Changing a minibinder against a prohead protease, one residue at a time

Target, the prohead protease of Clostridium estertheticum (possibly one domain of it): MININDFIEETLKTINVPIRFQIYDEDETTYITYLQYLGQNEKFSEDVEEIKGHYVQINVFSLGDYTDIVTKVELLMKEADFKKTNETDLYEEKTHYFHKGLRYFYAEDLTI

Starting binder, 63 residues: MSEYQKLLDRYPEFSPDERVNLSVLAEAVENGIPLEEVEAQAREFGEAFKQPMEDLKALAAAQ

Predicted starting complex, target first:
């Protein structure tokens, strides 16, 4: 089985902002975090023993315009064969960060 | 106001990242993921999520 966290970091490595697992506690005006979340399809993946499904969320946070960063995330994730499943837009009122959440599914072939 | 909005409002000191984590836990409970699995993820996220996880269990029991 692959290390999905390492795969995400490798996939996004050309994006010129900090990329961190779960939490970012530094000063940059634009940054990316990622995490795995619990998906309902996890039980379905157990019924297909040759495939492991990975449910991941990419969070782009910015004090300003994040459009170019989001576009690059989407292109790189698609090139790495992640399937986009959802997106959300939020505003963090206490910190003034805009937040784009991008959700992906990756089907890992365990026979390789 | 949704019950998930109320829960996030009870933790105003959570960082943006912690709010993402809490929303992920809340969604898992709402979607019927077994509470044992959701609790395991809350423990992975950190001790700050122990009380929010108890709140989520109470919400689920009220369903």
């Amino acid at each position: 089985m692959i290390n999905i966290n390492d795969f995400i970091e490798e996939t996004l490595k050309t994006i010129n902002v900090p990329i961190r697992f779960q939490i970012y506690d530094e000063d940059e005006t634009t940054y990316i975090t990622y995490l795995q979340y619990l998906g309902q399809n996890e039980k379905f993946s157990e019924d297909v023993e040759e495939i492991k499904g990975h449910y991941v969320q990419i969070n782009v946070f910015s004090l300003g315009d994040y459009t170019d960063i989001v576009t690059k995330v989407e292109l790189l994730m698609k090139e790495a064969d992640f399937k986009k499943t959802n997106e959300t837009d939020l505003y963090e009122e206490k910190t003034h960060y805009f937040h784009k959440g991008l959700r992906y599914f990756y089907a890992e072939d365990l026979t390789i | 106001m949704s019950e998930y909005q109320k829960l996030l409002d009870r933790y105003p000191e959570f960082s943006p990242d912690e709010r993402v984590n809490l929303s992920v836990l809340a969604e898992a409970v709402e979607n019927g993921i077994p509470l044992e699995e959701v609790e395991a993820q809350a423990r992975e996220f950190g001790e700050a999520f122990k009380q929010p996880m108890e709140d989520l269990k109470a919400l689920a029991a009220a369903q």

The site spans target strands carrying Leu35, Tyr37, Asn59, Phe61, Glu92 and Arg103, and loops that include Gln22 to Tyr24 and Leu38 to Gln40. The binder faces it with its second and third helices and the loop between them. Every structure and binding outcome here is computed rather than measured. Each mutant is compared with the working design, the best so far, which begins as the starting binder.

1. Gln41→Asn shortens a third-helix residue that hydrogen-bonds to the backbone of target Gln36 and rests against Leu38. Following this change, the binder is predicted to bind much more weakly. No reliable pose emerges; the shorter amide may be unable to reach the backbone.

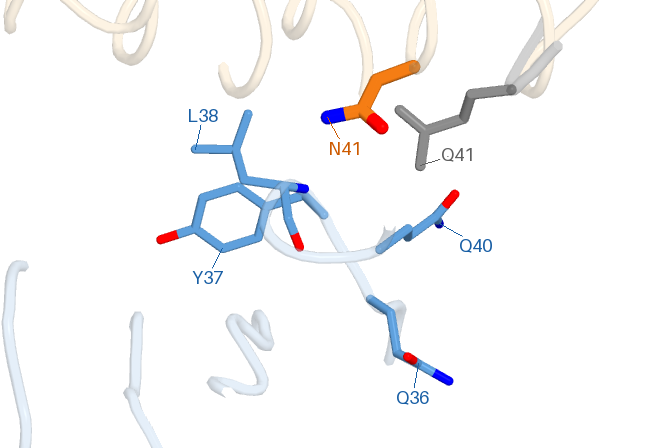
Gln41→Asn near target Gln36 and Leu38, with the old side chain gray, the new one orange and target residues blue. Only one of the repeated predictions is pictured each time, with dashes for its possible hydrogen bonds; the text counts only contacts that most of the models share.

2. Glu27→Gln neutralizes a second-helix residue that forms a salt bridge with target Arg103. The change greatly impairs predicted binding and leaves the pose uncertain. Glutamine is nearly the same size, so the missing charge is the likely cause.

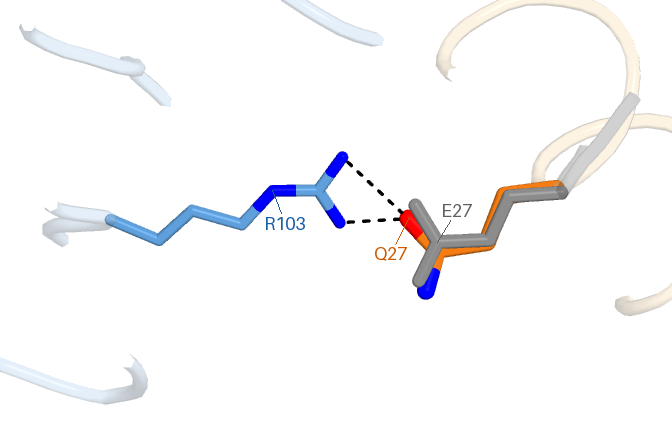
Glu27→Gln beside target Arg103.

3. Val24→Thr replaces a methyl with a hydroxyl where the second helix meets target Tyr37. The computed verdict is strongly unfavorable. There is no dependable pose, but burying a polar group against the ring is plausibly costly.

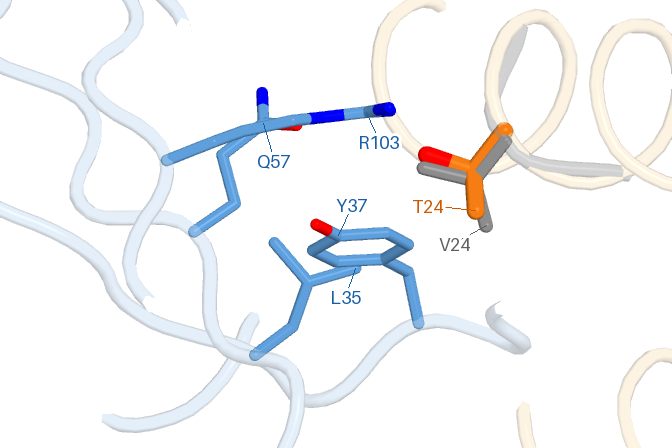
Val24→Thr, overlaid on the earlier pose, near target Leu35 and Tyr37.

4. Ile33→Val trims the binder loop residue lying against target Leu38 and Gln40. Predicted binding trails far behind that of the working design. The mutant cannot be placed with confidence, and lost reach toward the target loop may be responsible.

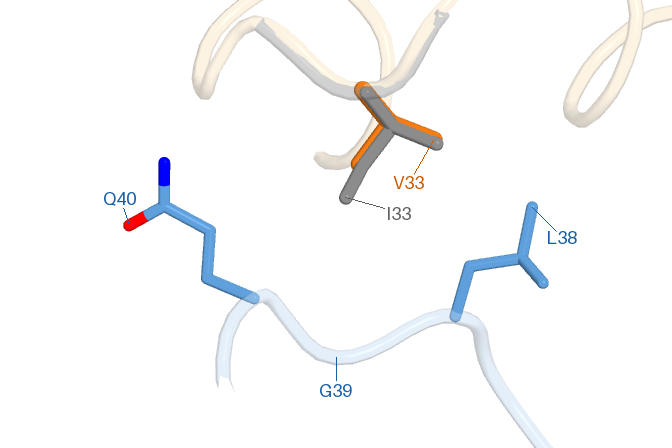
Ile33→Val, overlaid on the earlier pose, near target Leu38 and Gln40.

5. Ile33→Ala cuts the same contact with Leu38 and Gln40 back to a methyl. The modelled complex is less stable, again without a trustworthy pose. Short side chains seem unsuited here, though the contacts do not explain why alanine costs less than valine.

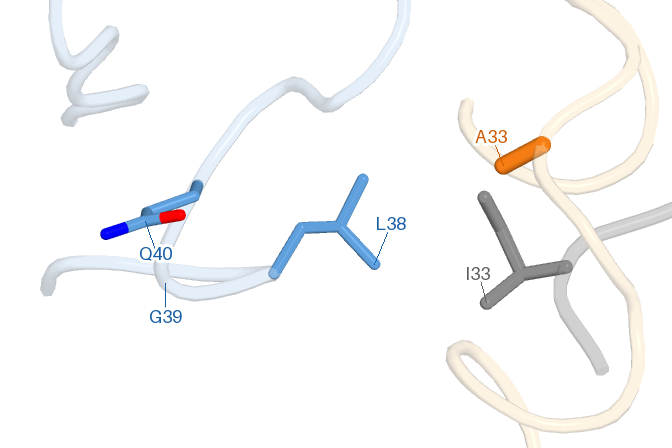
Ile33→Ala beside target Leu38, Gly39 and Gln40.

6. Glu44→Asp shortens a third-helix acid that only grazes target Gln22. The binder is expected to bind about as strongly as before. Aspartate also just brushes Gln22, so little seems gained or lost, and Glu44 stays.

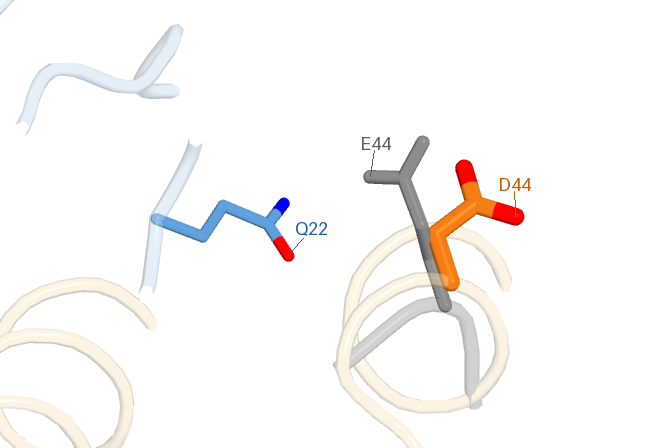
Glu44→Asp beside target Gln22.

7. Val38→Met lengthens a third-helix residue that has only marginal contact with the target's Leu38. This sharply impairs modelled binding, and no clear pose results. Methionine might crowd the interface or disturb the binder's own packing.

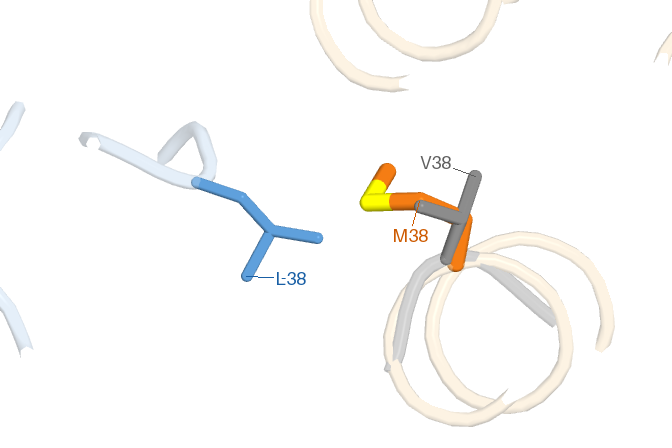
Val38→Met, overlaid on the earlier pose, near target Leu38.

8. Asn21→Gln extends a second-helix amide that scarcely reaches target Leu35. The prediction is unfavorable, with the pose unresolved. A longer polar group may be a poor partner for this hydrophobic neighbor.

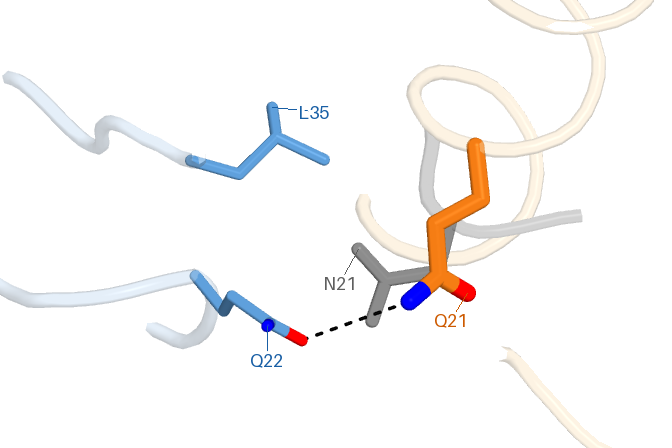
Asn21→Gln near target Gln22 and Leu35.

9. Asp17→Pro replaces a residue early in the second helix that contacts target Ile23 and hydrogen-bonds to the Tyr24 backbone. Predicted binding surpasses that of the working design. Proline instead sits against target Tyr31, Thr33 and Phe61. Binder Pro16 gains target Tyr97, binder Val20 gains Phe61, and binder Glu44 now hydrogen-bonds to Gln22. Proline is well tolerated in a helix's first turn, and its nonpolar ring probably suits this aromatic patch. Pro17 is carried forward.

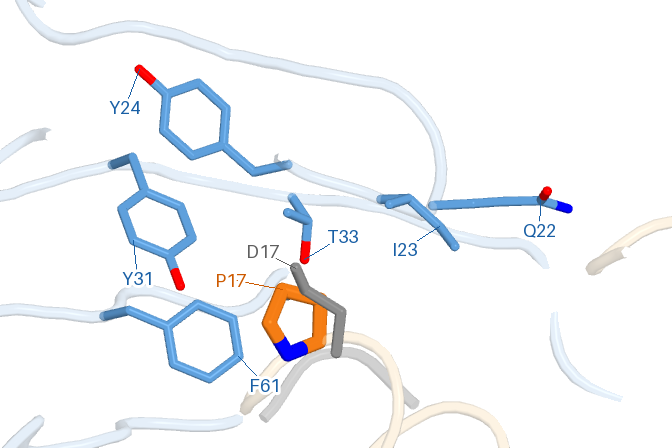
Asp17→Pro among target Ile23, Tyr24, Tyr31, Thr33 and Phe61.

10. Glu44→Asp returns, now that the glutamate both touches and hydrogen-bonds to target Gln22. The modelled complex is about equally stable. Aspartate keeps the hydrogen bond, which suggests either acid serves. Glu44 remains.

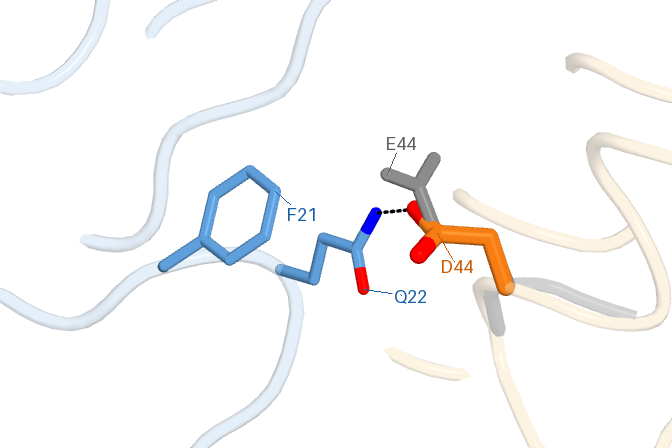
Glu44→Asp near target Phe21 and Gln22.

11. Ala28→Leu enlarges a second-helix residue nestled against target Leu38. The binder is predicted to bind far more weakly. Leucine still touches Leu38, but binder Val24 loses target Leu35 and the Glu44 bond to Gln22 disappears. The extra bulk probably pushes the binder out of position.

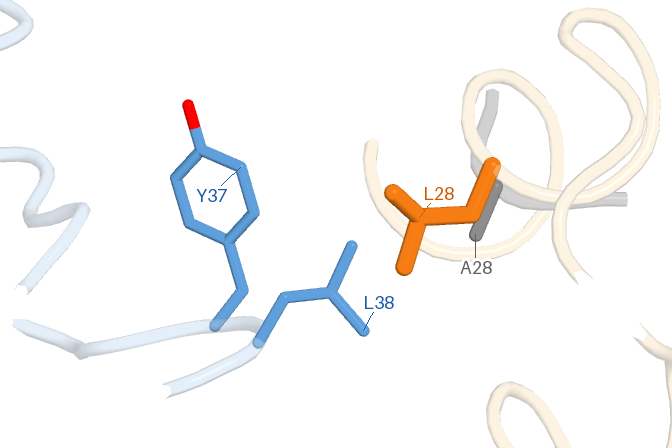
Ala28→Leu beside target Tyr37 and Leu38.

12. Glu44→Leu puts a hydrocarbon in place of the acid bonded to target Gln22. The change severely impairs predicted binding, leaving no credible pose. Unlike either acid, leucine cannot hydrogen-bond through its side chain, and it may fit this polar spot poorly.

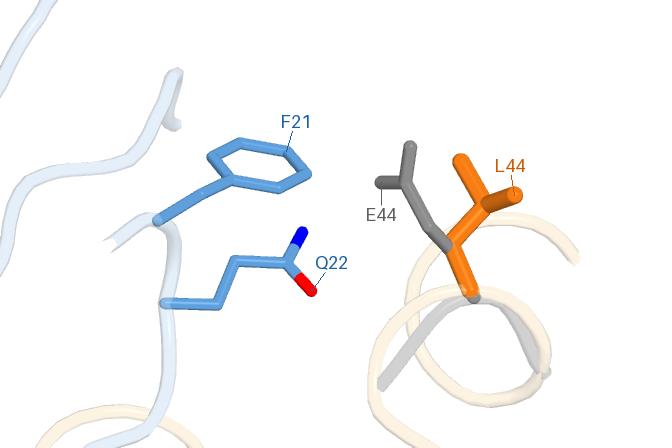
Glu44→Leu, overlaid on the earlier pose, near target Phe21 and Gln22.

13. Ile33→Lys places a long, charged side chain at the loop position touching target Leu38 and Gln40. The computed verdict is favorable. Lysine gives up Gln40, keeps Leu38 and adds a hydrogen bond to the Gly39 backbone. Its hydrocarbon stem and amine tip likely supply reach and bonding that valine and alanine lack. Lys33 joins the working design.

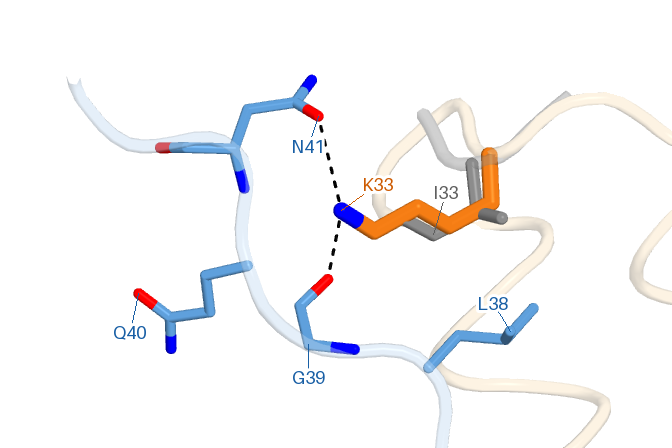
Ile33→Lys beside target Leu38, Gly39 and Gln40.

14. Asn21→Leu makes nonpolar a residue that only skims target Gln22, Ile23 and Leu35. Predicted binding far surpasses that of the working design. Leucine settles against all three, although binder Ala28 loses target Leu38 and Glu44 leaves Gln22. Given the glutamine result, hydrophobic character rather than added size seems to be what counts. Leu21 is kept.

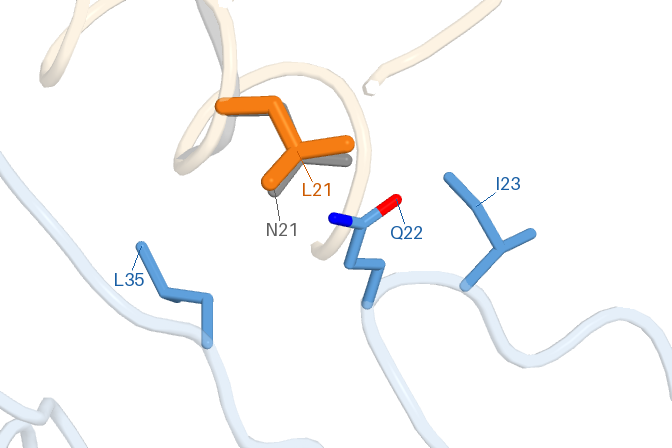
Asn21→Leu among target Gln22, Ile23 and Leu35.

15. Phe45→Asn swaps a third-helix ring lying against target Gln22 for a small amide. The modelled complex is less stable. Asparagine hydrogen-bonds to Gln22 and touches Ile23, while binder Val20, Ala28 and Asn31 gain contacts. However, Leu21 loses target Ile23 and Leu35, and Pro17 loses Thr33, which probably outweighs the gains.

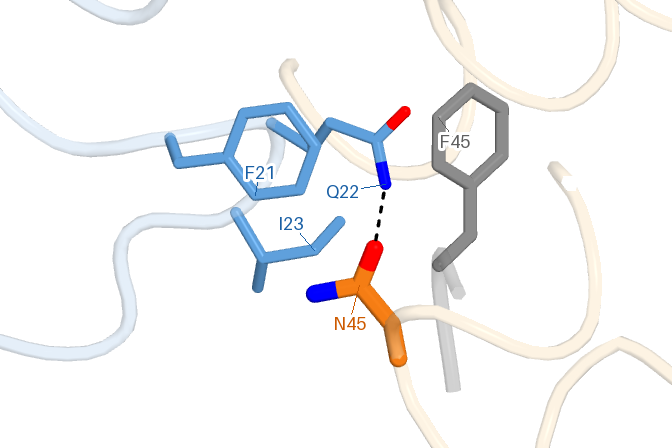
Phe45→Asn near target Gln22 and Ile23, with the old binder overlaid on the new pose.

16. Glu27→Asp shortens the acid paired with target Arg103. The binder is expected to bind more weakly. The salt bridge survives and binder Val20 gains target Phe61, so the contacts alone do not explain the decline. The shorter side chain may strain the pairing or favor the helix less.

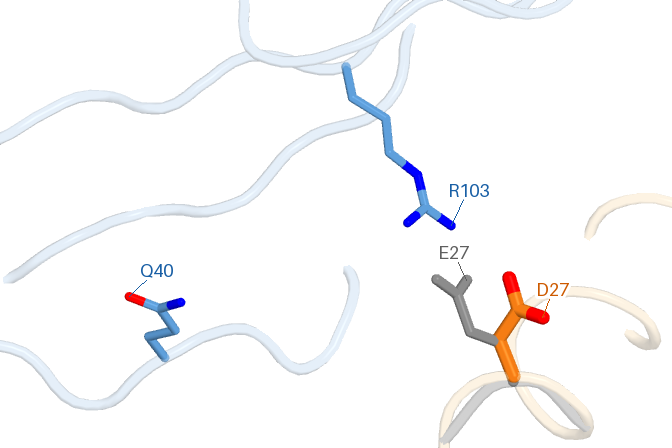
Glu27→Asp near target Gln40 and Arg103.

17. Val20→Glu brings a charge to a second-helix position resting on target Asn59. The change greatly impairs predicted binding. Glutamate trades Asn59 for a hydrogen bond to Gln57 and contact with His99. That bond probably cannot repay the cost of burying a carboxylate near Leu35 and Phe61.

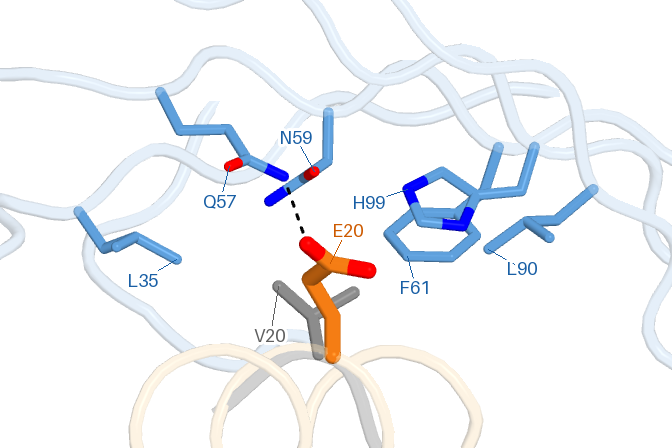
Val20→Glu among target Leu35, Gln57, Asn59, Phe61 and His99.

18. Phe45→Trp enlarges the ring lying against target Gln22. The prediction is strongly unfavorable. Tryptophan keeps that contact, but binder Gln41 loses its hydrogen bond to the Gln36 backbone, suggesting that the larger ring displaces the third helix.

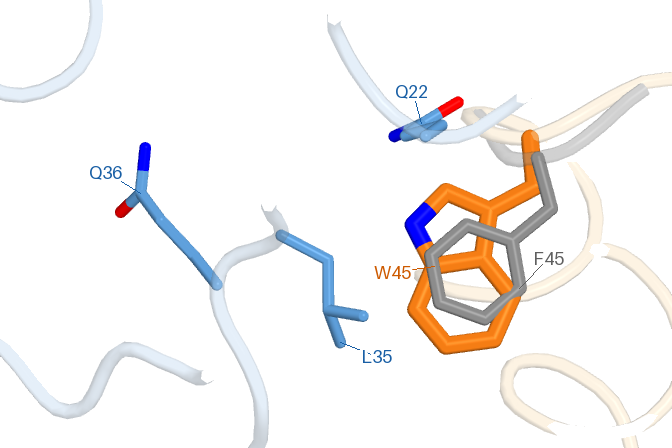
Phe45→Trp near target Gln22, Leu35 and Gln36.

The best design carries Asp17→Pro, Asn21→Leu and Ile33→Lys. It is predicted to bind far better than the starting binder, with a confidently modelled interface.

Final binder: MSEYQKLLDRYPEFSPPERVLLSVLAEAVENGKPLEEVEAQAREFGEAFKQPMEDLKALAAAQ

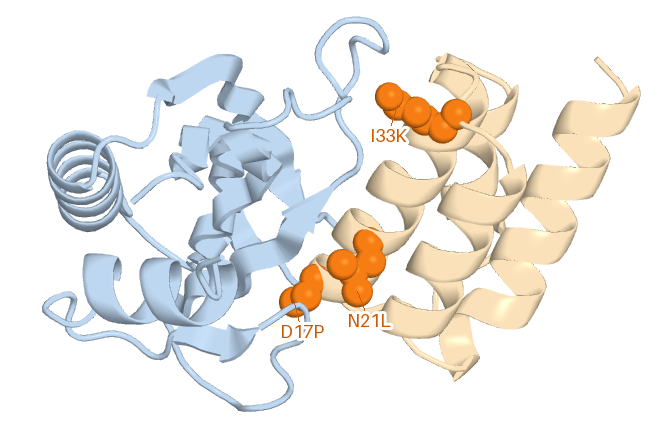
The final complex, with the target pale blue, the binder pale orange and the changed side chains as orange spheres.

Against this target, the predictions favor a nonpolar face on the binder's second helix: Pro17 on target Tyr31, Thr33 and Phe61, Val20 on Asn59, Leu21 on Gln22, Ile23 and Leu35, and Val24 on Leu35 and Tyr37. Around that face, they favor polar side chains long enough to reach their partners: Glu27 for target Arg103, Lys33 for the Gly39 backbone and Gln41 for the Gln36 backbone. Phenylalanine at binder position 45 fares better against Gln22 than asparagine or tryptophan, and either acid serves at 44. Binder Pro16, against Phe61, Glu92 and Thr95, and Arg19, paired with Glu92, also contribute contacts but are untested.

The predictions disfavor polar replacements at binder positions 20, 21 and 24, shorter side chains at 27, 33 and 41, a neutral amide at 27, leucine at 44, and added bulk at 28, 38 and 45. A new hydrogen bond appears worthwhile only when the surrounding nonpolar fit is preserved.